Substitutions in a minibinder against a COI1 F-box domain-containing protein

The target is a COI1 F-box domain-containing protein from fabids.

Target sequence: MVEMVWQQLGVGFAFSLKILNLRLCRTVGDESIVAIAEGCPLLEEWNLALCHGVRIVGWSSIGMNCHKLEKLHVNRCRSLCDGGLLALQNGCKQLSVLYMNGCSRITSTAIELFKCYRSDVTIKEEEKMCIGAYVGI

Starting binder sequence: QKLKRPLVFVQEFKIKVEGEIYDIYPVIIFKKDGTVLDIINPYENEGVTMTAKQEGKKVTVDIYIEKDGKKYKLKYIQN

Predicted starting complex, target first:
Amino acid sequence: MVEMVWQQLGVGFAFSLKILNLRLCRTVGDESIVAIAEGCPLLEEWNLALCHGVRIVGWSSIGMNCHKLEKLHVNRCRSLCDGGLLALQNGCKQLSVLYMNGCSRITSTAIELFKCYRSDVTIKEEEKMCIGAYVGI
Amino acid sequence: QKLKRPLVFVQEFKIKVEGEIYDIYPVIIFKKDGTVLDIINPYENEGVTMTAKQEGKKVTVDIYIEKDGKKYKLKYIQN
Repeated sequence: MVEMVWQQLGVGFAFSLKILNLRLCRTVGDESIVAIAEGCPLLEEWNLALCHGVRIVGWSSIGMNCHKLEKLHVNRCRSLCDGGLLALQNGCKQLSVLYMNGCSRITSTAIELFKCYRSDVTIKEEEKMCIGAYVGI
Repeated sequence: QKLKRPLVFVQEFKIKVEGEIYDIYPVIIFKKDGTVLDIINPYENEGVTMTAKQEGKKVTVDIYIEKDGKKYKLKYIQN
């Protein structure tokens, strides 16, 4: 038996979405990431942990569009490379916490450069199991 | 009319399947021309799949749940 127990009409239109959790969305790719980054420029927190389909075009779009991003989760993103980290470093100027662990395509050199240029960002290795999406008021 | 930018629509449900509570939140992405680009299912690795069918501004979302060899279906309409 299946039934709807509760429904929240949290409408996330382009300008109002502040928190989006896509953890483990392994089929999401750069086309969708670009659309979200362009359509939701007010995002303050985005969980993309285990989103293996996000590559350099997606990461670059986040850096170019998500200027309000304060928290970003990229734990175990298999296609986050040095170039992607650099795009986030240079573009996400409000970033304060980066949840990052298990990103095998990022070199230790790129991580050290990130820490040097962005000493304002705390890198955390923990993984958040947050579920849902939220619209800020 | 065309949108000024891509539109992201998020809906959150709590559903009960055989006594177990699931949090389901389809993320639907529309192109600037109003057509559906994608529907993202954060729960796809837990026996949940989603499809979207668009008729003008109306999007019908079918949510399929498989649990213990049994299949369940929910439908909702996004306008």

All structures and binding outcomes here are computational predictions, not experimental measurements.

1. The first trial changes binder R to F at position 5 and N to D at position 45; relative to the starting design, predicted binding deteriorates. In the binder's loops, D45 gains a salt bridge to target R26 and packing against target L24, but F5 loses the arginine's contact with target G39, and neighbouring P6 leaves target E38. These losses may outweigh the new charge pair. The starting sequence remains the working design.

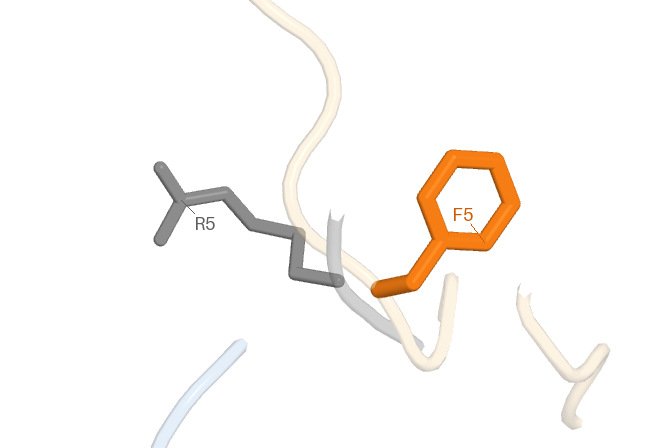
R to F at position 5, with the old binder overlaid on the new pose, the old side chain gray and the new one orange; target residues, otherwise blue, are too distant to appear. Only one of the repeated predictions is pictured each time, with dashes for its possible hydrogen bonds; the discussion ignores those that don't recur across predictions.

2. With V to A at position 8 and E to D at position 12, predicted affinity is severely compromised. The variant cannot be placed reliably on the target. V8, on binder strand 1, packs against target I36 and C40, whereas loop residue E12 only grazes the surface. Loss of hydrophobic bulk at position 8 is therefore the likelier cause.

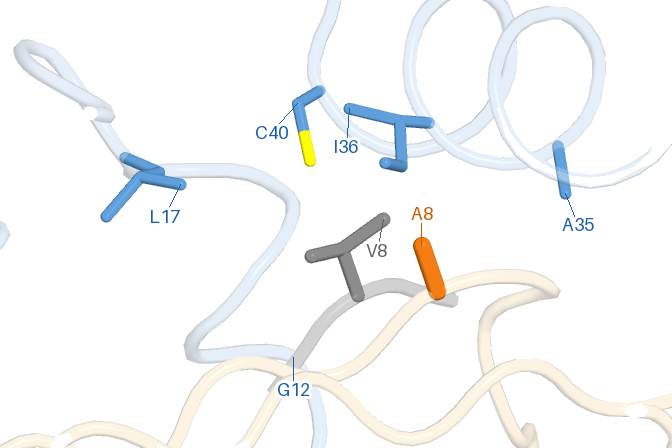
V to A at position 8, with target L17, A35, I36 and C40.

3. All told, the variant with E to W at position 12 and E to Q at position 44 is predicted to bind more strongly. Unlike the glutamate, W12 packs against target W6 and Q8 and forms a backbone hydrogen bond with the latter. Binder position 44 remains marginal, near target L24. Either the added packing or the removal of negative charge could help, and both substitutions enter the working design.

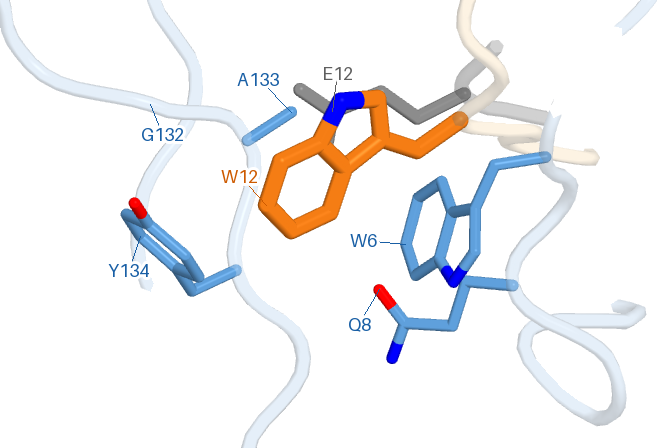
E to W at position 12, with target W6, Q8 and Y134.

4. For Y to F at position 25 and Y to M at position 72, modelled binding deteriorates relative to the working design. Binder loop position 25 goes from no stable contact to brushing target A133, while M72 on strand 8 meets target V2 as the tyrosine does. The contacts do not explain the decline, and neither substitution is kept.

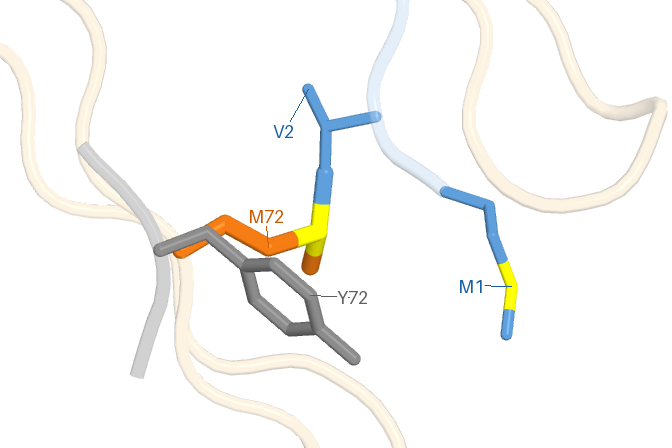
Y to M at position 72, with target M1 and V2.

5. With F to V at position 13 and P to A at position 42, predicted affinity is improved. V13, on binder strand 2, retains the ring's contacts with target M4 and Q7, while loop residue A42 largely gives up the proline's packing on target L22. A large side chain seems unnecessary at position 13, but no new contact accounts for the gain. Both substitutions are carried forward.

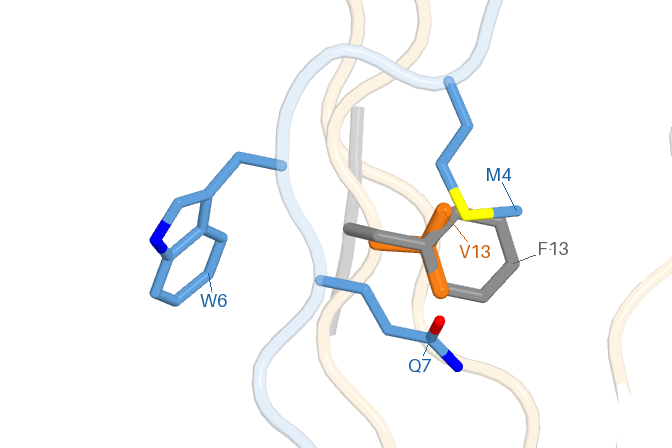
F to V at position 13, with target M4, W6 and Q7.

6. Overall, the variant with V to I at position 8 and I to L at position 40 is expected to bind much like the working design. Binder I8 preserves the contacts with target A14, I36 and C40. On strand 5, L40 keeps target V28 and exchanges target C25 for L22. Both sites appear to tolerate a similar aliphatic side chain, and the working design is unchanged.

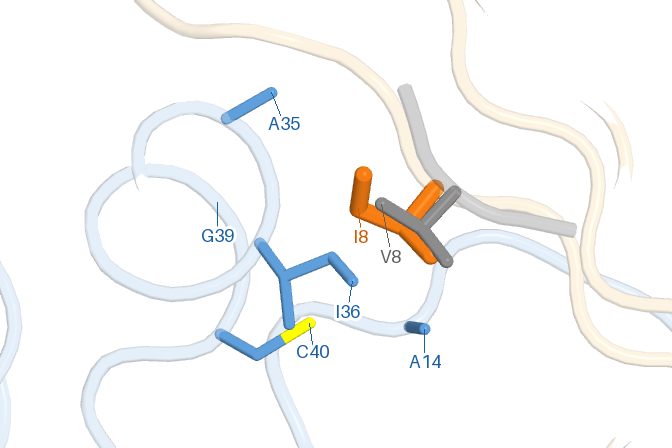
V to I at position 8, with target A14, I36 and C40.

7. For V to E at position 10 and L to Y at position 37, predicted binding deteriorates sharply, and no dependable bound arrangement emerges. In the working design, V10 on strand 1 lies against target L17 and V135, and L37 on strand 5 against target E31. A carboxylate among hydrophobic residues is plausibly costly, although the bulkier tyrosine may contribute. The pair is discarded.

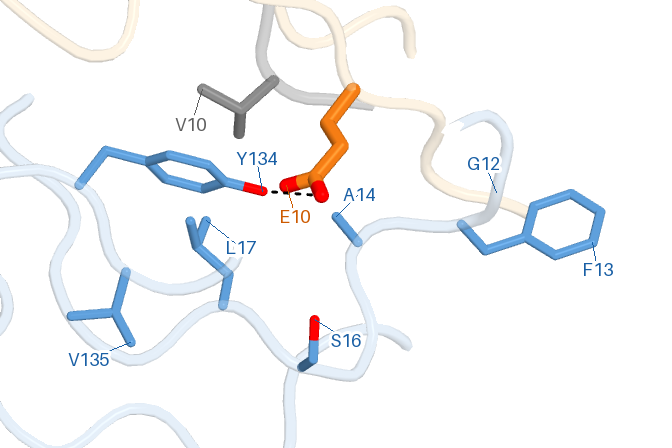
V to E at position 10, with target A14, L17 and V135.

8. With Q to L at position 11 and Y to F at position 43, computed affinity is compromised. Binder position 11 only skims target Q8 to G10 in either form. Loop residue 43 loses its packing and backbone hydrogen bond with target N21 and meets target Y134 instead. This suggests an unfavorable shift of the loop, and neither substitution is retained.

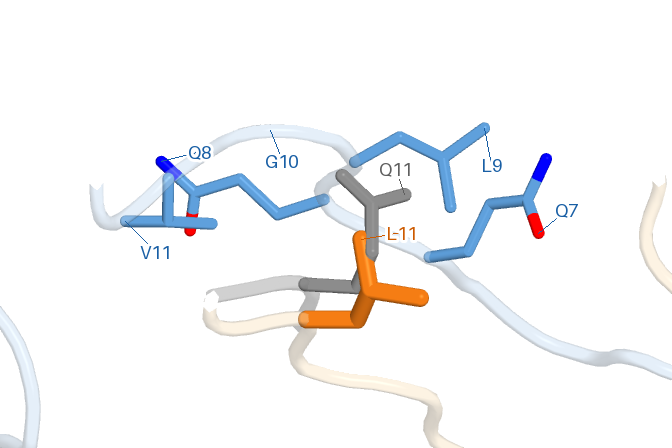
Q to L at position 11, with target Q8, L9 and G10.

9. All told, the variant with W to K at position 12 and L to E at position 37 is predicted to bind far more weakly. Binder K12 maintains the packing on target W6 and the backbone bond to target Q8. Binder E37, however, puts a negative charge beside target E31, where leucine offers a neutral surface. Repulsion is the likeliest explanation, and the variant is dropped.

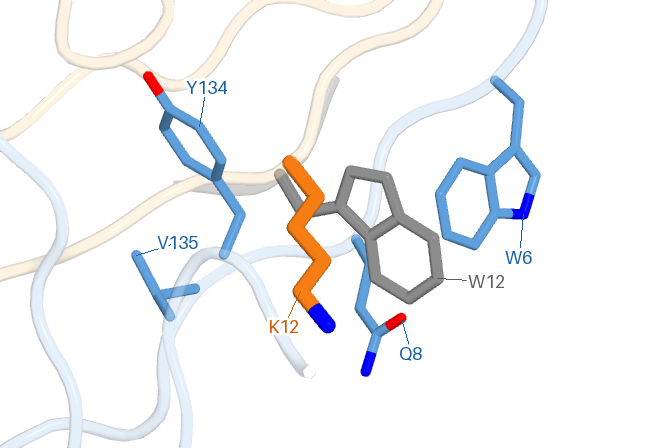
W to K at position 12, with target W6, Q8 and Y134.

10. For P to Y at position 6 and Q to L at position 54, modelled binding improves. Binder Y6 keeps the proline's contact with target A35 but not with E38, which now forms a salt bridge with binder R5. On strand 6, L54 packs against target F13, where glutamine has no lasting contact. Binder V10 also gains a backbone bond to target G12. Better burial of the target's aromatic ring may contribute, and both substitutions join the working design.

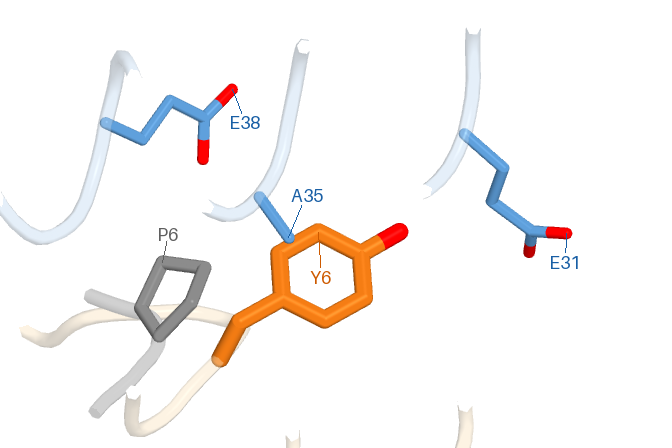
P to Y at position 6, with target E31, A35 and E38.

11. With K to E at position 16 and Q to E at position 44, predicted affinity is compromised. Binder Q44 by now bonds to the backbone of target R23 and packs on target L24 and C25. Glutamate, whose side chain lacks a hydrogen-bond donor, loses these contacts. Position 16 switches its backbone partner from target E3 to V5, suggesting that strand 2 slips out of register. Neither substitution is kept.

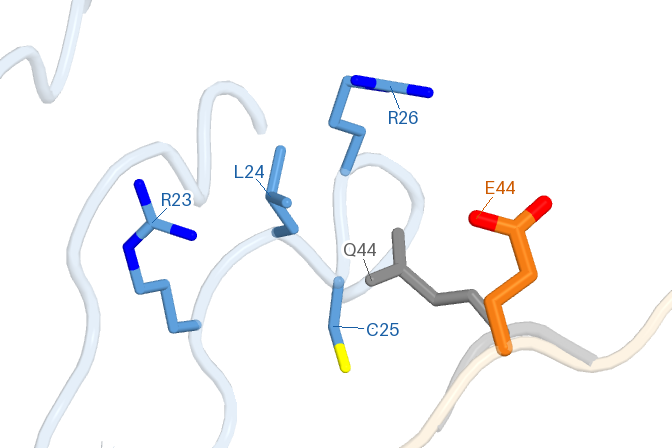
Q to E at position 44, with target R23, L24, C25 and R26.

12. Overall, the variant with R to K at position 5 and Q to G at position 44 is expected to bind far more weakly. Although still positive, binder K5 does not reproduce the salt bridge to target E38, perhaps because lysine is shorter. Glycine forfeits the glutamine's contacts with target R23 to C25. Two binder loops thus lose attachment points, and the working design stands.

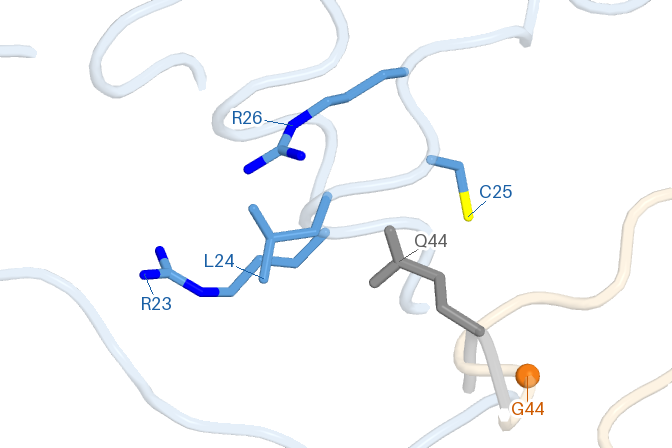
Q to G at position 44, with target R23, L24, C25 and R26.

13. For W to T at position 12 and Q to E at position 44, computed binding deteriorates. In the current working design, W12 touches the target only lightly around Q7 and Q8, as does its replacement. Binder E44 again loses the bond to target R23 and the adjacent packing, which points to position 44 without isolating it. The pair is discarded.

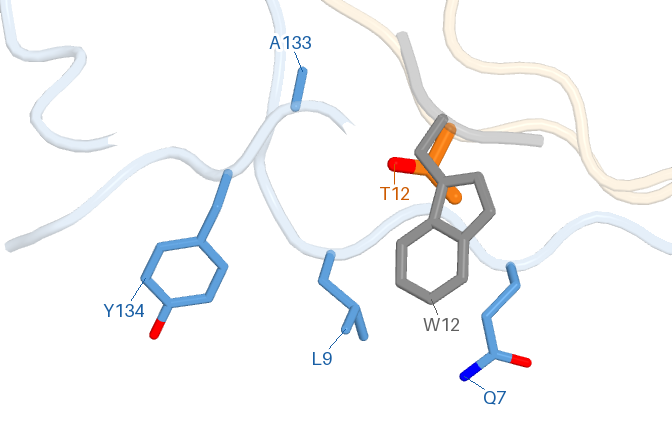
W to T at position 12, with target Q7, L9 and Y134.

14. With Y to L at position 6 and F to S at position 9, predicted affinity is severely compromised. Binder L6 still meets target A35, but the small, polar S9 loses the phenylalanine's packing on target F13. The salt bridge from binder R5 and the backbone bond from binder V10 also disappear. Strand 1 appears to loosen, and neither substitution is retained.

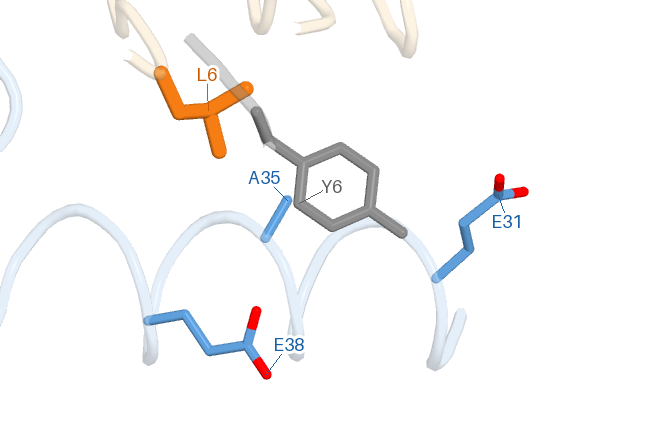
Y to L at position 6, with target E31, A35 and E38.

15. All told, the variant with V to P at position 10 and L to Y at position 37 is predicted to bind far more weakly. Both binder positions keep their packing partners, but the backbone bonds from position 10 to target G12 and from V8 to target A14 vanish. Proline has no amide hydrogen and probably disrupts this pairing, though a cost from Y37 cannot be excluded. The variant is dropped.

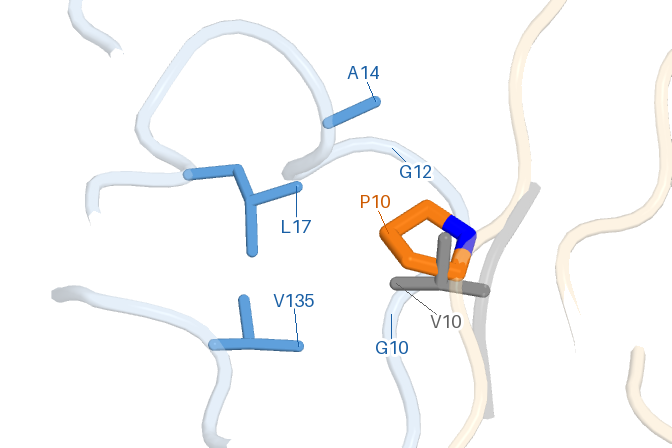
V to P at position 10, with target G12, A14, L17 and V135.

16. For R to K at position 5 and I to D at position 29, modelled binding deteriorates sharply, leaving no reliable complex to inspect. In the working design, I29 on strand 4 rests on target helix residues S32, A35 and I36, and R5 pairs with target E38. Burying aspartate against this largely nonpolar patch is probably costly, and lysine may again forfeit the salt bridge. Neither substitution is kept.

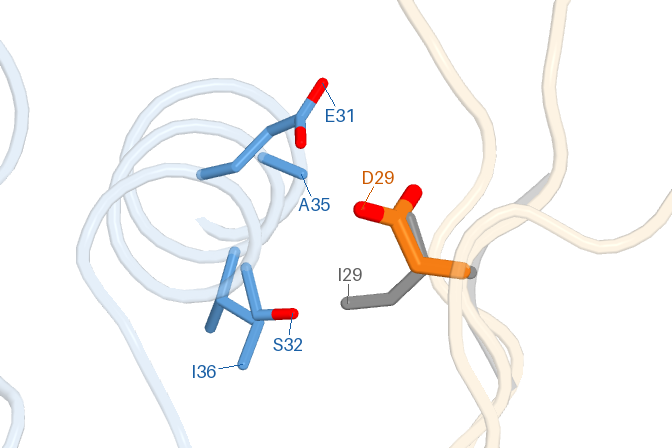
I to D at position 29, overlaid on the earlier design's pose, with target S32, A35 and I36.

17. With K to R at position 4 and L to F at position 7, predicted affinity is essentially unaltered. Binder position 4 moves from grazing target E38 to packing on target F15, and F7 meets target F13 as leucine does. The added contact brings no evident benefit, and the working design stands.

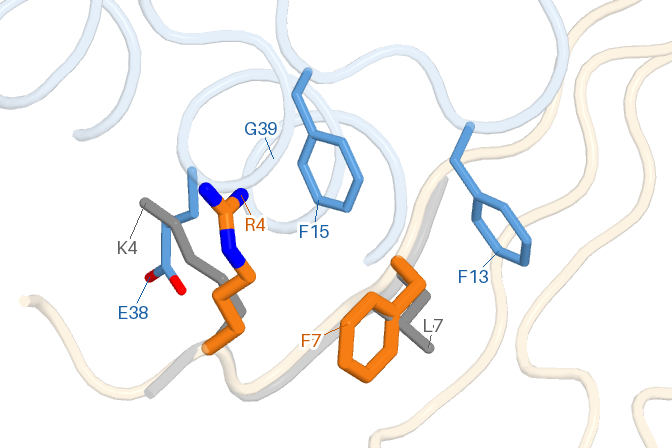
K to R at position 4 and L to F at position 7, with target F13, F15 and E38.

The best design overall is that of trial 10, with a confidently modelled interface and far better predicted binding than the start. It carries Y6, W12, V13, A42, Q44 and L54. These arrive in pairs, so their individual contributions remain unresolved.

Final binder sequence: QKLKRYLVFVQWVKIKVEGEIYDIYPVIIFKKDGTVLDIINAYQNEGVTMTAKLEGKKVTVDIYIEKDGKKYKLKYIQN

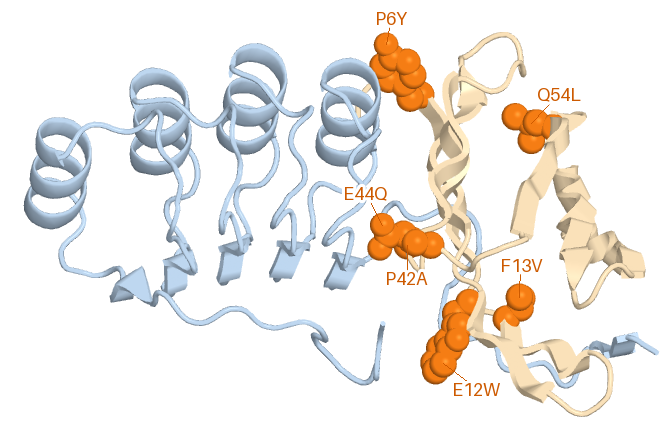
The final complex, with the target pale blue, the binder pale orange and side chains that differ from the start as orange spheres.

The predictions favor a binder that pairs its backbone with the target's N-terminal segment: strand 1 with target G12 and A14, and strand 2 with target E3, V5 and W6. Hydrophobic side chains support this pairing. The favored binder has valine or isoleucine at position 8, valine at 10, and F9, L54 and leucine or phenylalanine at 7 around target F13. Aliphatic residues at 29 and 37 face the target helix, and isoleucine or leucine at 40 meets target V28. In the binder's loops, the models prefer arginine at 5 for target E38 and glutamine at 44 for the backbone of target R23, with less certain support for tryptophan at 12.

Within the limits of paired substitutions, the predictions argue against acidic residues at binder positions 10, 16, 29, 37 and 44, small side chains at 8, 9 and 44, lysine or phenylalanine at 5, tyrosine at 37, and proline at 10.